Fitting a nanobody to a STAS domain

The surface covered by this nanobody combined exposed loops with a largely hydrophobic patch formed by helices. It belonged to the target, a STAS domain-containing protein from Methanosphaera. All structures and binding effects described here, however plausible, are only computed predictions.

Target sequence: MVKELEVVNIIPRILSIGEIAKELFKEINKISDNEIILNFKGVEYMCVSFAQEYGHQKKLSKKKITETNISKENENLLNLSKNLYIY

Starting nanobody sequence: QVQLQESGGGLVQAGGSLRLSCAASGSVDRIYETGWYRQAPGKLRELVAAISPDGITAYADSVKGRFTISRDNAKNTVYLQMNSLKAEDTAVYYCNAAVRRGGELPEYWGQGTQVTVSS

This is the structural model for those sequences.
Amino acid sequence: MVKELEVVNIIPRILSIGEIAKELFKEINKISDNEIILNFKGVEYMCVSFAQEYGHQKKLSKKKITETNISKENENLLNLSKNLYIY
Amino acid sequence: QVQLQESGGGLVQAGGSLRLSCAASGSVDRIYETGWYRQAPGKLRELVAAISPDGITAYADSVKGRFTISRDNAKNTVYLQMNSLKAEDTAVYYCNAAVRRGGELPEYWGQGTQVTVSS
Repeated sequence: MVKELEVVNIIPRILSIGEIAKELFKEINKISDNEIILNFKGVEYMCVSFAQEYGHQKKLSKKKITETNISKENENLLNLSKNLYIY
Repeated sequence: QVQLQESGGGLVQAGGSLRLSCAASGSVDRIYETGWYRQAPGKLRELVAAISPDGITAYADSVKGRFTISRDNAKNTVYLQMNSLKAEDTAVYYCNAAVRRGGELPEYWGQGTQVTVSS
């Protein structure tokens, strides 16, 4: 089953630090659905520190996670951040 | 391979101003994002201001209208102009830079500079 979550209903609209990404995934882990759609509508800014921890948490998750309504700049940042996971 | 050097911290009276500088050296070919974070004792490190490669800025709500981030790409330097300082601005301020290297975006942090606002 698929569940859609609006990110700004869970965490702040300025995605500033890795702890915020950890909080997001704590909420995701409470959901029984195996596929999650994260809707980034309303996100104002994504910092590199958030993006790197987001990538780390996404890699650790057993759920299928898809992002929607993400700006091209933030999508590029998430793609760059996938390669920096290890630490 | 990238070193960040903060300067401009110190002791200042409430209502005063400081300008922090962060100079990047070493293999600084392609700075992507840079910004300022701060940490007071017993608190989590928080974003103060960030500036993207295209010059888009974000500020913590607690500093909007008082602080201004800018960058000088020719000097690989980022600045934080802090006006109307308050006691709650007292913290160690860290600059941060993300540098693009191929398919990677490693982050670097400065050692921090103390800002103390007295009444």

Numbering runs sequentially along each chain, without an antibody scheme. The target's loops presented Ser16, Tyr45 and Cys47, while its helices presented the nonpolar Val48, Leu77 and Leu80 alongside the polar Ser49, Gln52 and Glu73. The binder met this surface with its three variable loops, CDR1, CDR2 and CDR3, and part of its framework. Each variant was made from the best design so far and compared with it.

The first mutation, Arg100Tyr in CDR3, was predicted to strengthen binding. Arginine had packed against target Leu80, whereas tyrosine only grazed it, so the contacts did not explain the gain. An uncharged ring may simply have suited the nonpolar surroundings. Tyr100 was carried forward.

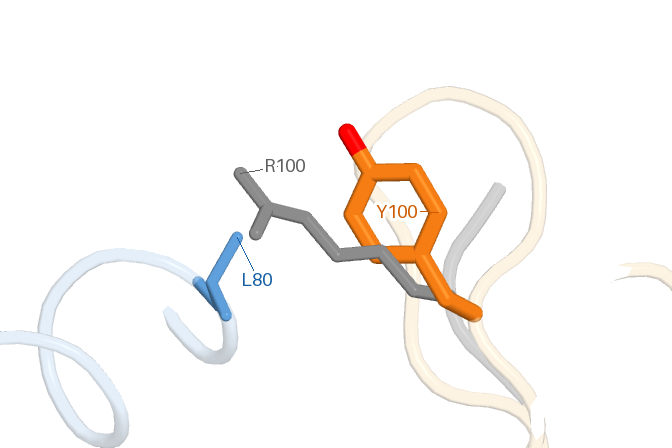
Arg100Tyr beside target Leu80, with the old side chain in gray, the new one in orange and the target in blue. Here and below, any dashes link polar atoms that lie close in one sampled model; the description keeps to bonds found in a majority of the models.

In the model, Tyr32Arg in CDR1 rendered the binder less sticky toward the target. Tyrosine had rested on target Val48, Leu77 and Leu80, and the arginine variant found no reliable pose. A charged group probably made a poor cover for these hydrocarbon side chains, and Tyr32 stayed.

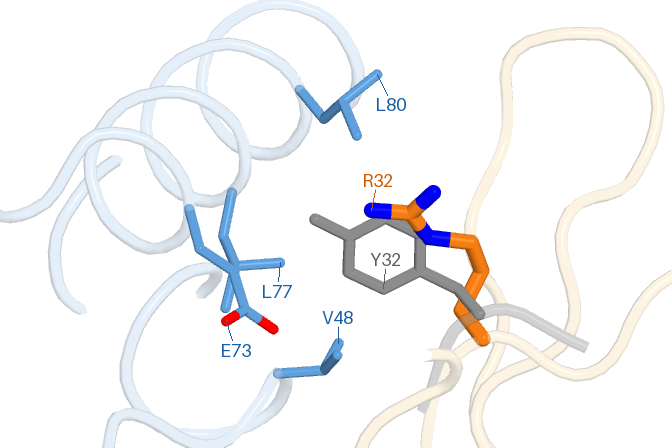
Tyr32Arg with target Val48, Glu73, Leu77 and Leu80.

Following Tyr32Phe in CDR1 with Tyr100Phe and Leu105Asn in CDR3, the binder was predicted to bind far more weakly. No dependable pose emerged, and the variant was dropped. Leu105 had packed on target Leu80, a role ill suited to polar asparagine, but the loss of the tyrosine hydroxyls could also have mattered.

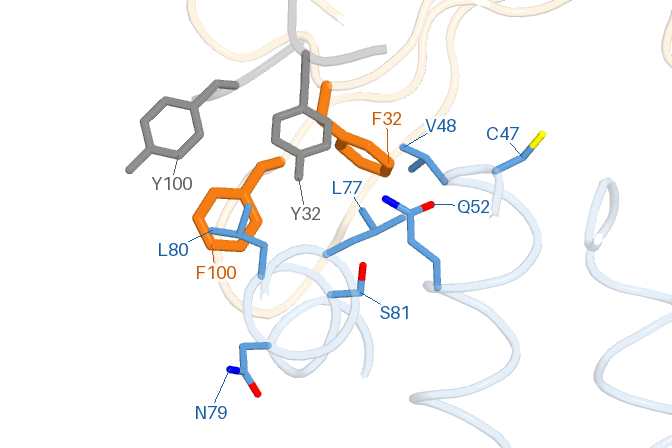
Tyr32Phe and Tyr100Phe laid onto the earlier design's pose, near target Val48, Leu77 and Leu80.

The predicted consequence of Asp54Ser in CDR2 with Leu105Trp was weakened binding. Serine replaced a like-charge encounter with target Glu73 by hydrogen bonds, and tryptophan spread over target Val48, Gln52, Leu77, Leu80 and Ser81. However, position 105 lost its backbone hydrogen bond to target Gln52, binder Tyr37 lost its bond to target Ser16, and binder Glu107 stopped packing on target Ser49. The bulky ring may have displaced its neighbors. Neither mutation was kept.

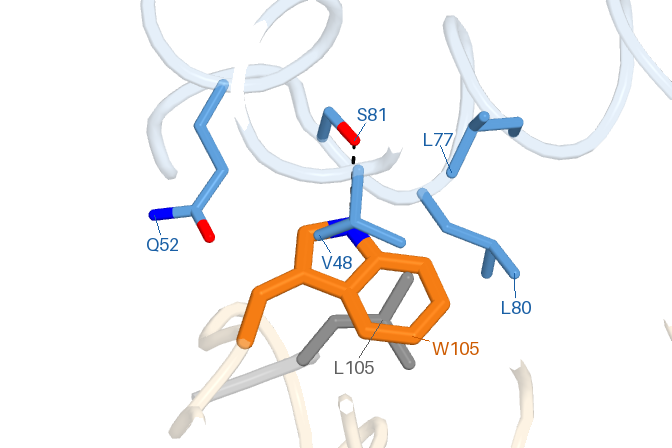
Leu105Trp with target Val48, Gln52, Leu77, Leu80 and Ser81.

Together, Ala58Gly in CDR2 and Glu107His in CDR3 made the modelled binder much less sticky. Alanine had packed on target Tyr45, while glutamate had lain against target Val48 and hydrogen-bonded to Ser49. The discarded variant had no trustworthy pose, and this comparison could not separate the two effects.

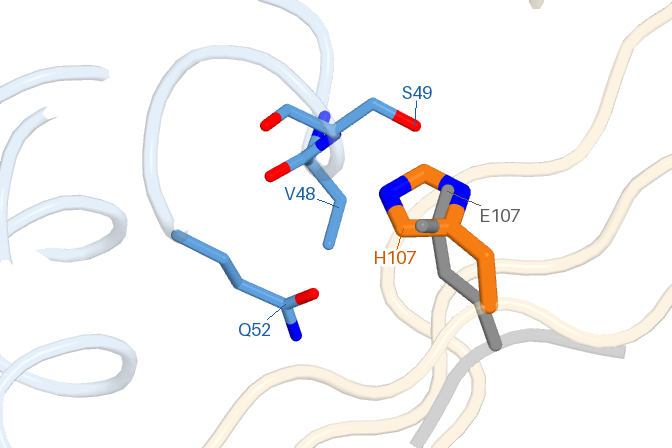
Glu107His laid onto the earlier design's pose, with target Val48, Ser49 and Gln52.

After Ser52Thr and Ile56Phe in CDR2 with Gly103Asp in CDR3, the binder was expected to bind more weakly. Ser52 and Ile56 had both touched target Tyr45, with the serine also bonding to target Glu73, while Gly103 had made little contact. Larger side chains might have crowded Tyr45, but the pose was too uncertain to tell. All three were set aside.

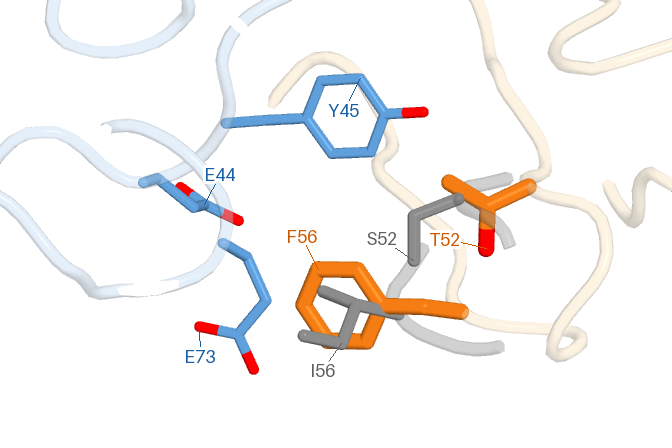
Ser52Thr and Ile56Phe near target Glu44, Tyr45 and Glu73.

Glu33Asp, alone in CDR1, weakened predicted binding. Glutamate had hydrogen-bonded to target Tyr45 and the backbone of Val48, packing against both and against Cys47. Aspartate, one methylene shorter, lost the backbone bond and the Cys47 contact, and binder Ile56 came away from Tyr45. Since the charge was unchanged, reach appeared to be what counted. Glu33 was retained.

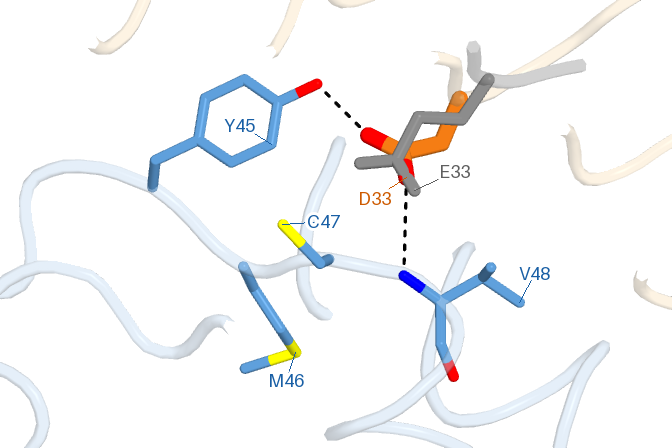
Glu33Asp with target Tyr45, Met46, Cys47 and Val48.

In the model, Pro53Arg in CDR2 with Gly103Asp and Glu107Gln in CDR3 made the binder stickier. Glutamine kept the hydrogen bond to target Ser49 and added one to Gln52, plausibly because an amide can donate as well as accept. Arg53 and Asp103 made little or no contact. Elsewhere, binder Ala58 gained packing on target Ile14, while binder Ser52 lost its backbone bond to target Tyr45. No mutation could be credited alone, and all three were carried forward.

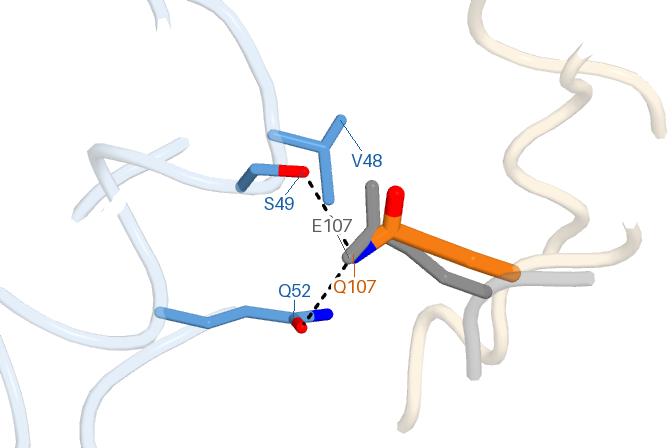
Glu107Gln with target Val48, Ser49 and Gln52.

Following Tyr32His and the reversion Tyr100Arg, the binder was predicted to hold the target far more weakly. Tyr32 had packed on target Val48 and Leu77, but the smaller, more polar histidine only brushed Val48. Arg100 still lay against target Leu80, though it had already been the less favored residue there. Both changes may have contributed, and both tyrosines stayed.

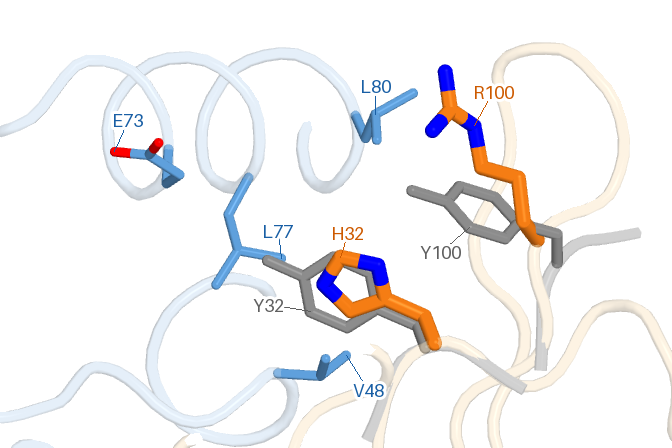
Tyr32His and Tyr100Arg with target Val48, Glu73, Leu77 and Leu80.

The computed consequence of Tyr32Ile, Asp103Thr and Leu105Ile was weaker binding. Both isoleucines still touched target Val48, but position 32 lost target Leu77 and position 105 lost Leu80. Thr103 scarcely met the target, and binder Ala58 and Gln107 also lost packing. Hydrophobicity without the right shape seemed insufficient, and the variant was dropped.

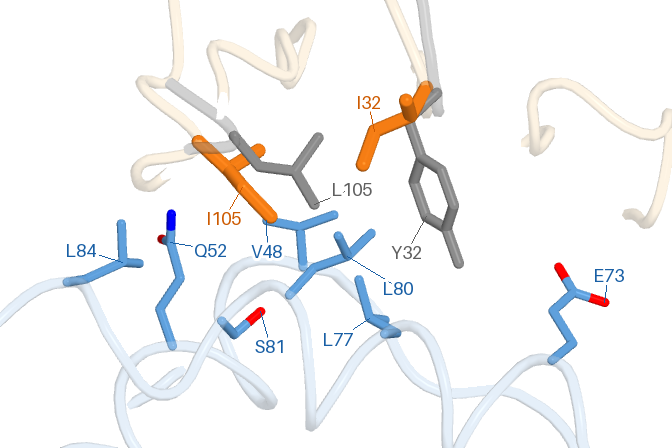
Leu105Ile and Tyr32Ile near target Val48, Gln52, Leu77 and Leu80.

Glu33Tyr, combined with Ala50Tyr and Tyr59His in CDR2, left the modelled binder much less sticky. Glu33 and Ala50 had both fitted against target Tyr45, whereas Tyr59 had only skimmed target Ile14. Two new rings could have overfilled that space while removing glutamate's hydrogen bonds, although no reliable pose was available to show it. None was kept.

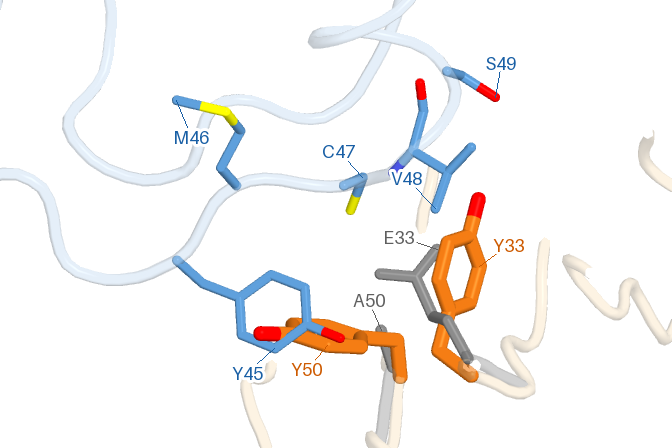
Glu33Tyr and Ala50Tyr laid onto the earlier design's pose, near target Tyr45, Cys47 and Val48.

With Ala58Gly alone, the binder was expected to bind far more weakly. Alanine's methyl group had packed on target Ile14 and Tyr45, and without it no convincing pose formed. Glycine presumably removed that packing and loosened the backbone, which could also account for the earlier result with Glu107His. Ala58 remained.

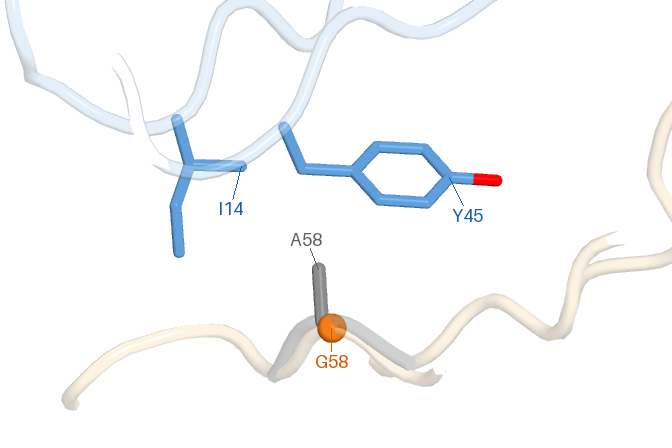
Ala58Gly laid onto the earlier design's pose, with target Ile14 and Tyr45.

Glu33Trp, with Ile51Val and Asp54Asn in CDR2, greatly weakened predicted binding. Ile51 had hardly touched target Tyr45, and asparagine removed a negative charge near target Glu73. The likeliest cause was therefore the loss of Glu33's bonds to target Tyr45 and Val48, though it was not isolated. The variant lacked a dependable pose and was discarded.

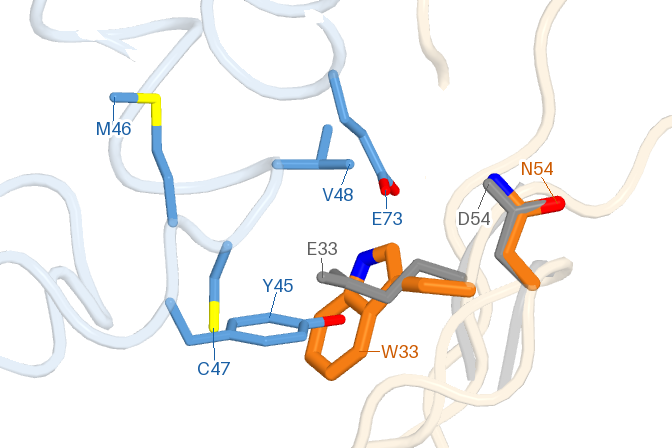
Glu33Trp and Asp54Asn laid onto the earlier design's pose, near target Tyr45, Val48 and Glu73.

In the model, Ser52Asn with Leu105Phe rendered the binder stickier. Phenylalanine preserved leucine's packing on target Val48 and Leu80 and the backbone bond to Gln52, and it also reached Leu77. Asn52, like serine, only grazed target Tyr45. Binder Tyr32 gained target Leu80, although binder Ala58 and Gln107 lost some packing. Fuller coverage of the hydrophobic patch was a plausible explanation, and both mutations were carried forward.

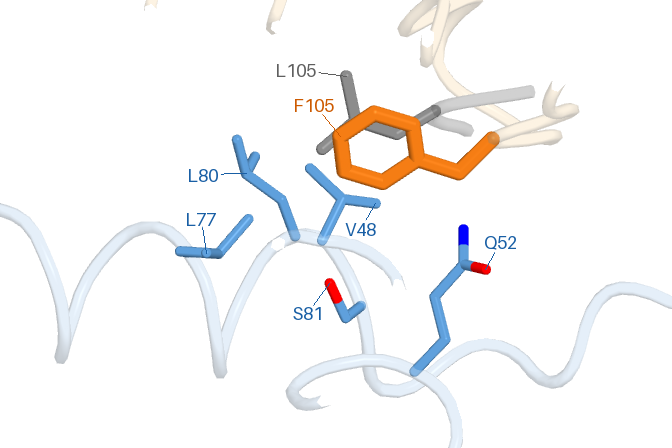
Leu105Phe with target Val48, Gln52, Leu77, Leu80 and Ser81.

Following Ile56Thr and Gln107His, the binder was predicted to bind more strongly. Threonine kept the packing on target Tyr45 and added a hydrogen bond to Glu73, which isoleucine could not make. Histidine gave up the bond to target Ser49, kept that to Gln52 and packed on Val48 and Ser49. Binder Tyr100 and Phe105 reached target Leu84 and binder Asn52 settled against Tyr45, while Phe105 left target Leu80 and binder Tyr37 left target Ile17. The pair joined the best design so far.

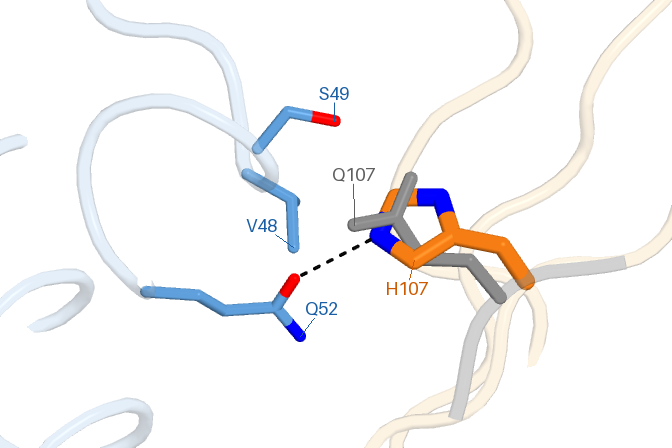
Gln107His with target Val48, Ser49 and Gln52.

The predicted consequence of Thr57Tyr in CDR2 with Gly102Phe and Phe105Leu in CDR3 was much weaker binding. Neither new ring found a substantial contact, and leucine lost phenylalanine's hold on target Leu77 and Leu84. Binder Tyr32, Asn52 and Tyr100 also lost packing, suggesting a wider loosening. The variant was dropped.

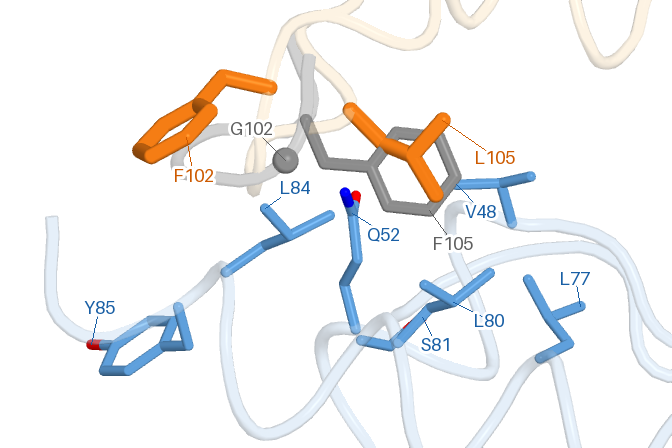
Phe105Leu and Gly102Phe near target Val48, Leu77, Leu80 and Leu84.

Glu33Phe, Thr56Val and Tyr100Ile together made the modelled binder far less sticky. The first two removed groups that had hydrogen-bonded to target Tyr45, Val48 and Glu73, and the third removed a ring from target Leu80 and Leu84. With no trustworthy pose, the losses could not be apportioned, and none of the mutations was kept.

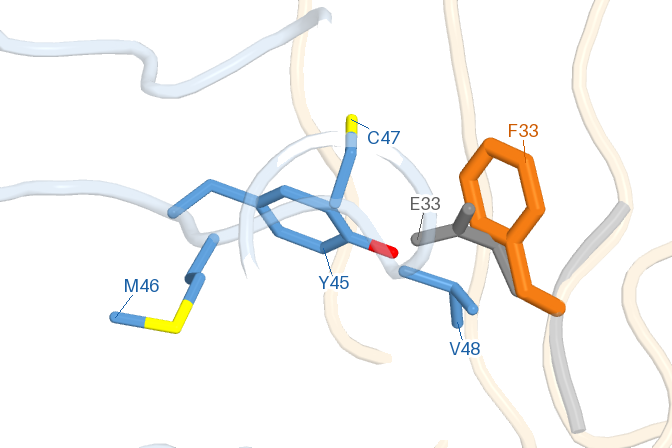
Glu33Phe laid onto the earlier design's pose, with target Tyr45, Met46, Cys47 and Val48.

After Thr57Tyr alone, the binder was expected to bind much more weakly. Threonine had only brushed target Tyr45, so its contacts did not explain why the variant lacked a reliable pose. It may have helped shape CDR2, and its replacement could have accounted for much of the loss seen with Gly102Phe and Phe105Leu. Thr57 stayed.

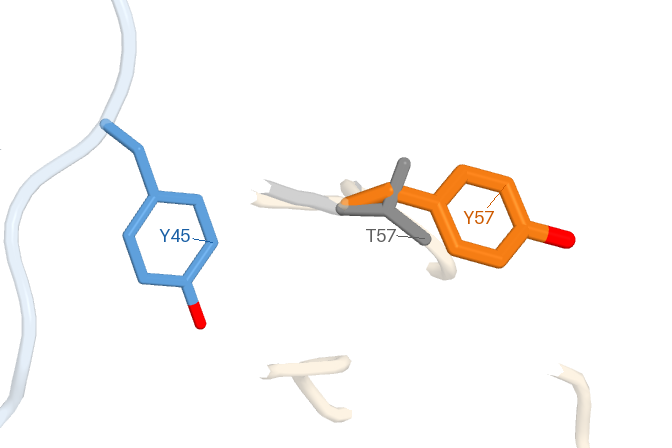
Thr57Tyr laid onto the earlier design's pose, beside target Tyr45.

Asn52Ser, Phe105Ile and His107Glu greatly weakened predicted binding. Serine lacked the hydrogen bond that Asn52 had by now formed with target Glu73, isoleucine fell short of target Leu84, and glutamate bonded to target Ser49 instead of Gln52. Binder Thr56 also lost its bond, and both Tyr32 and Tyr100 lost packing. New contacts from Tyr32 to target Glu73 and from binder Tyr37 to target Ile17 apparently did not compensate, and the variant was set aside.

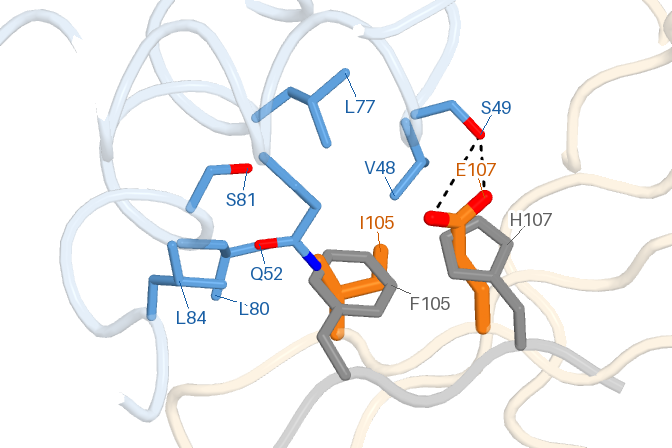
Phe105Ile and His107Glu near target Val48, Ser49, Gln52, Leu77 and Leu84.

The best design overall carried Ser52Asn, Pro53Arg, Ile56Thr, Arg100Tyr, Gly103Asp, Leu105Phe and Glu107His. It was predicted to bind far more strongly than the starting nanobody, with a confidently modelled interface.

Final nanobody sequence: QVQLQESGGGLVQAGGSLRLSCAASGSVDRIYETGWYRQAPGKLRELVAAINRDGTTAYADSVKGRFTISRDNAKNTVYLQMNSLKAEDTAVYYCNAAVYRGDEFPHYWGQGTQVTVSS

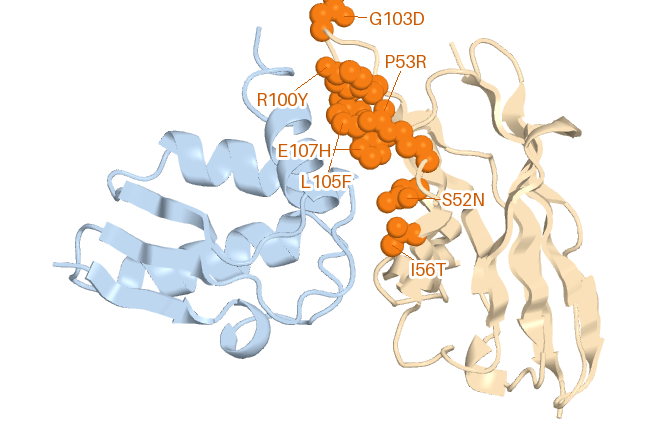
The whole final complex, with the target in pale blue, the binder in pale orange and the side chains that differ from the start as orange spheres.

For this target, the predictions favored aromatic cover over the hydrophobic patch of Val48, Leu77, Leu80 and Leu84, supplied by binder Tyr32, Tyr100 and Phe105. Around target Tyr45, they favored a precise fit: binder Glu33, long enough to bond to the target's Val48 backbone, and small alanines at binder positions 50 and 58. Polar residues completed the interface, with binder Asn52 and Thr56 donating hydrogen bonds to target Glu73, and binder His107 bonding to target Gln52. Much of this evidence came from combined mutations.

Single mutations argued against arginine at binder positions 32 and 100, a shortened acid at 33, glycine at 58 and tyrosine at 57. Less directly, the predictions discouraged rings at 33, isoleucine at 32 or 105, and tryptophan at 105, whose added contacts came with losses elsewhere.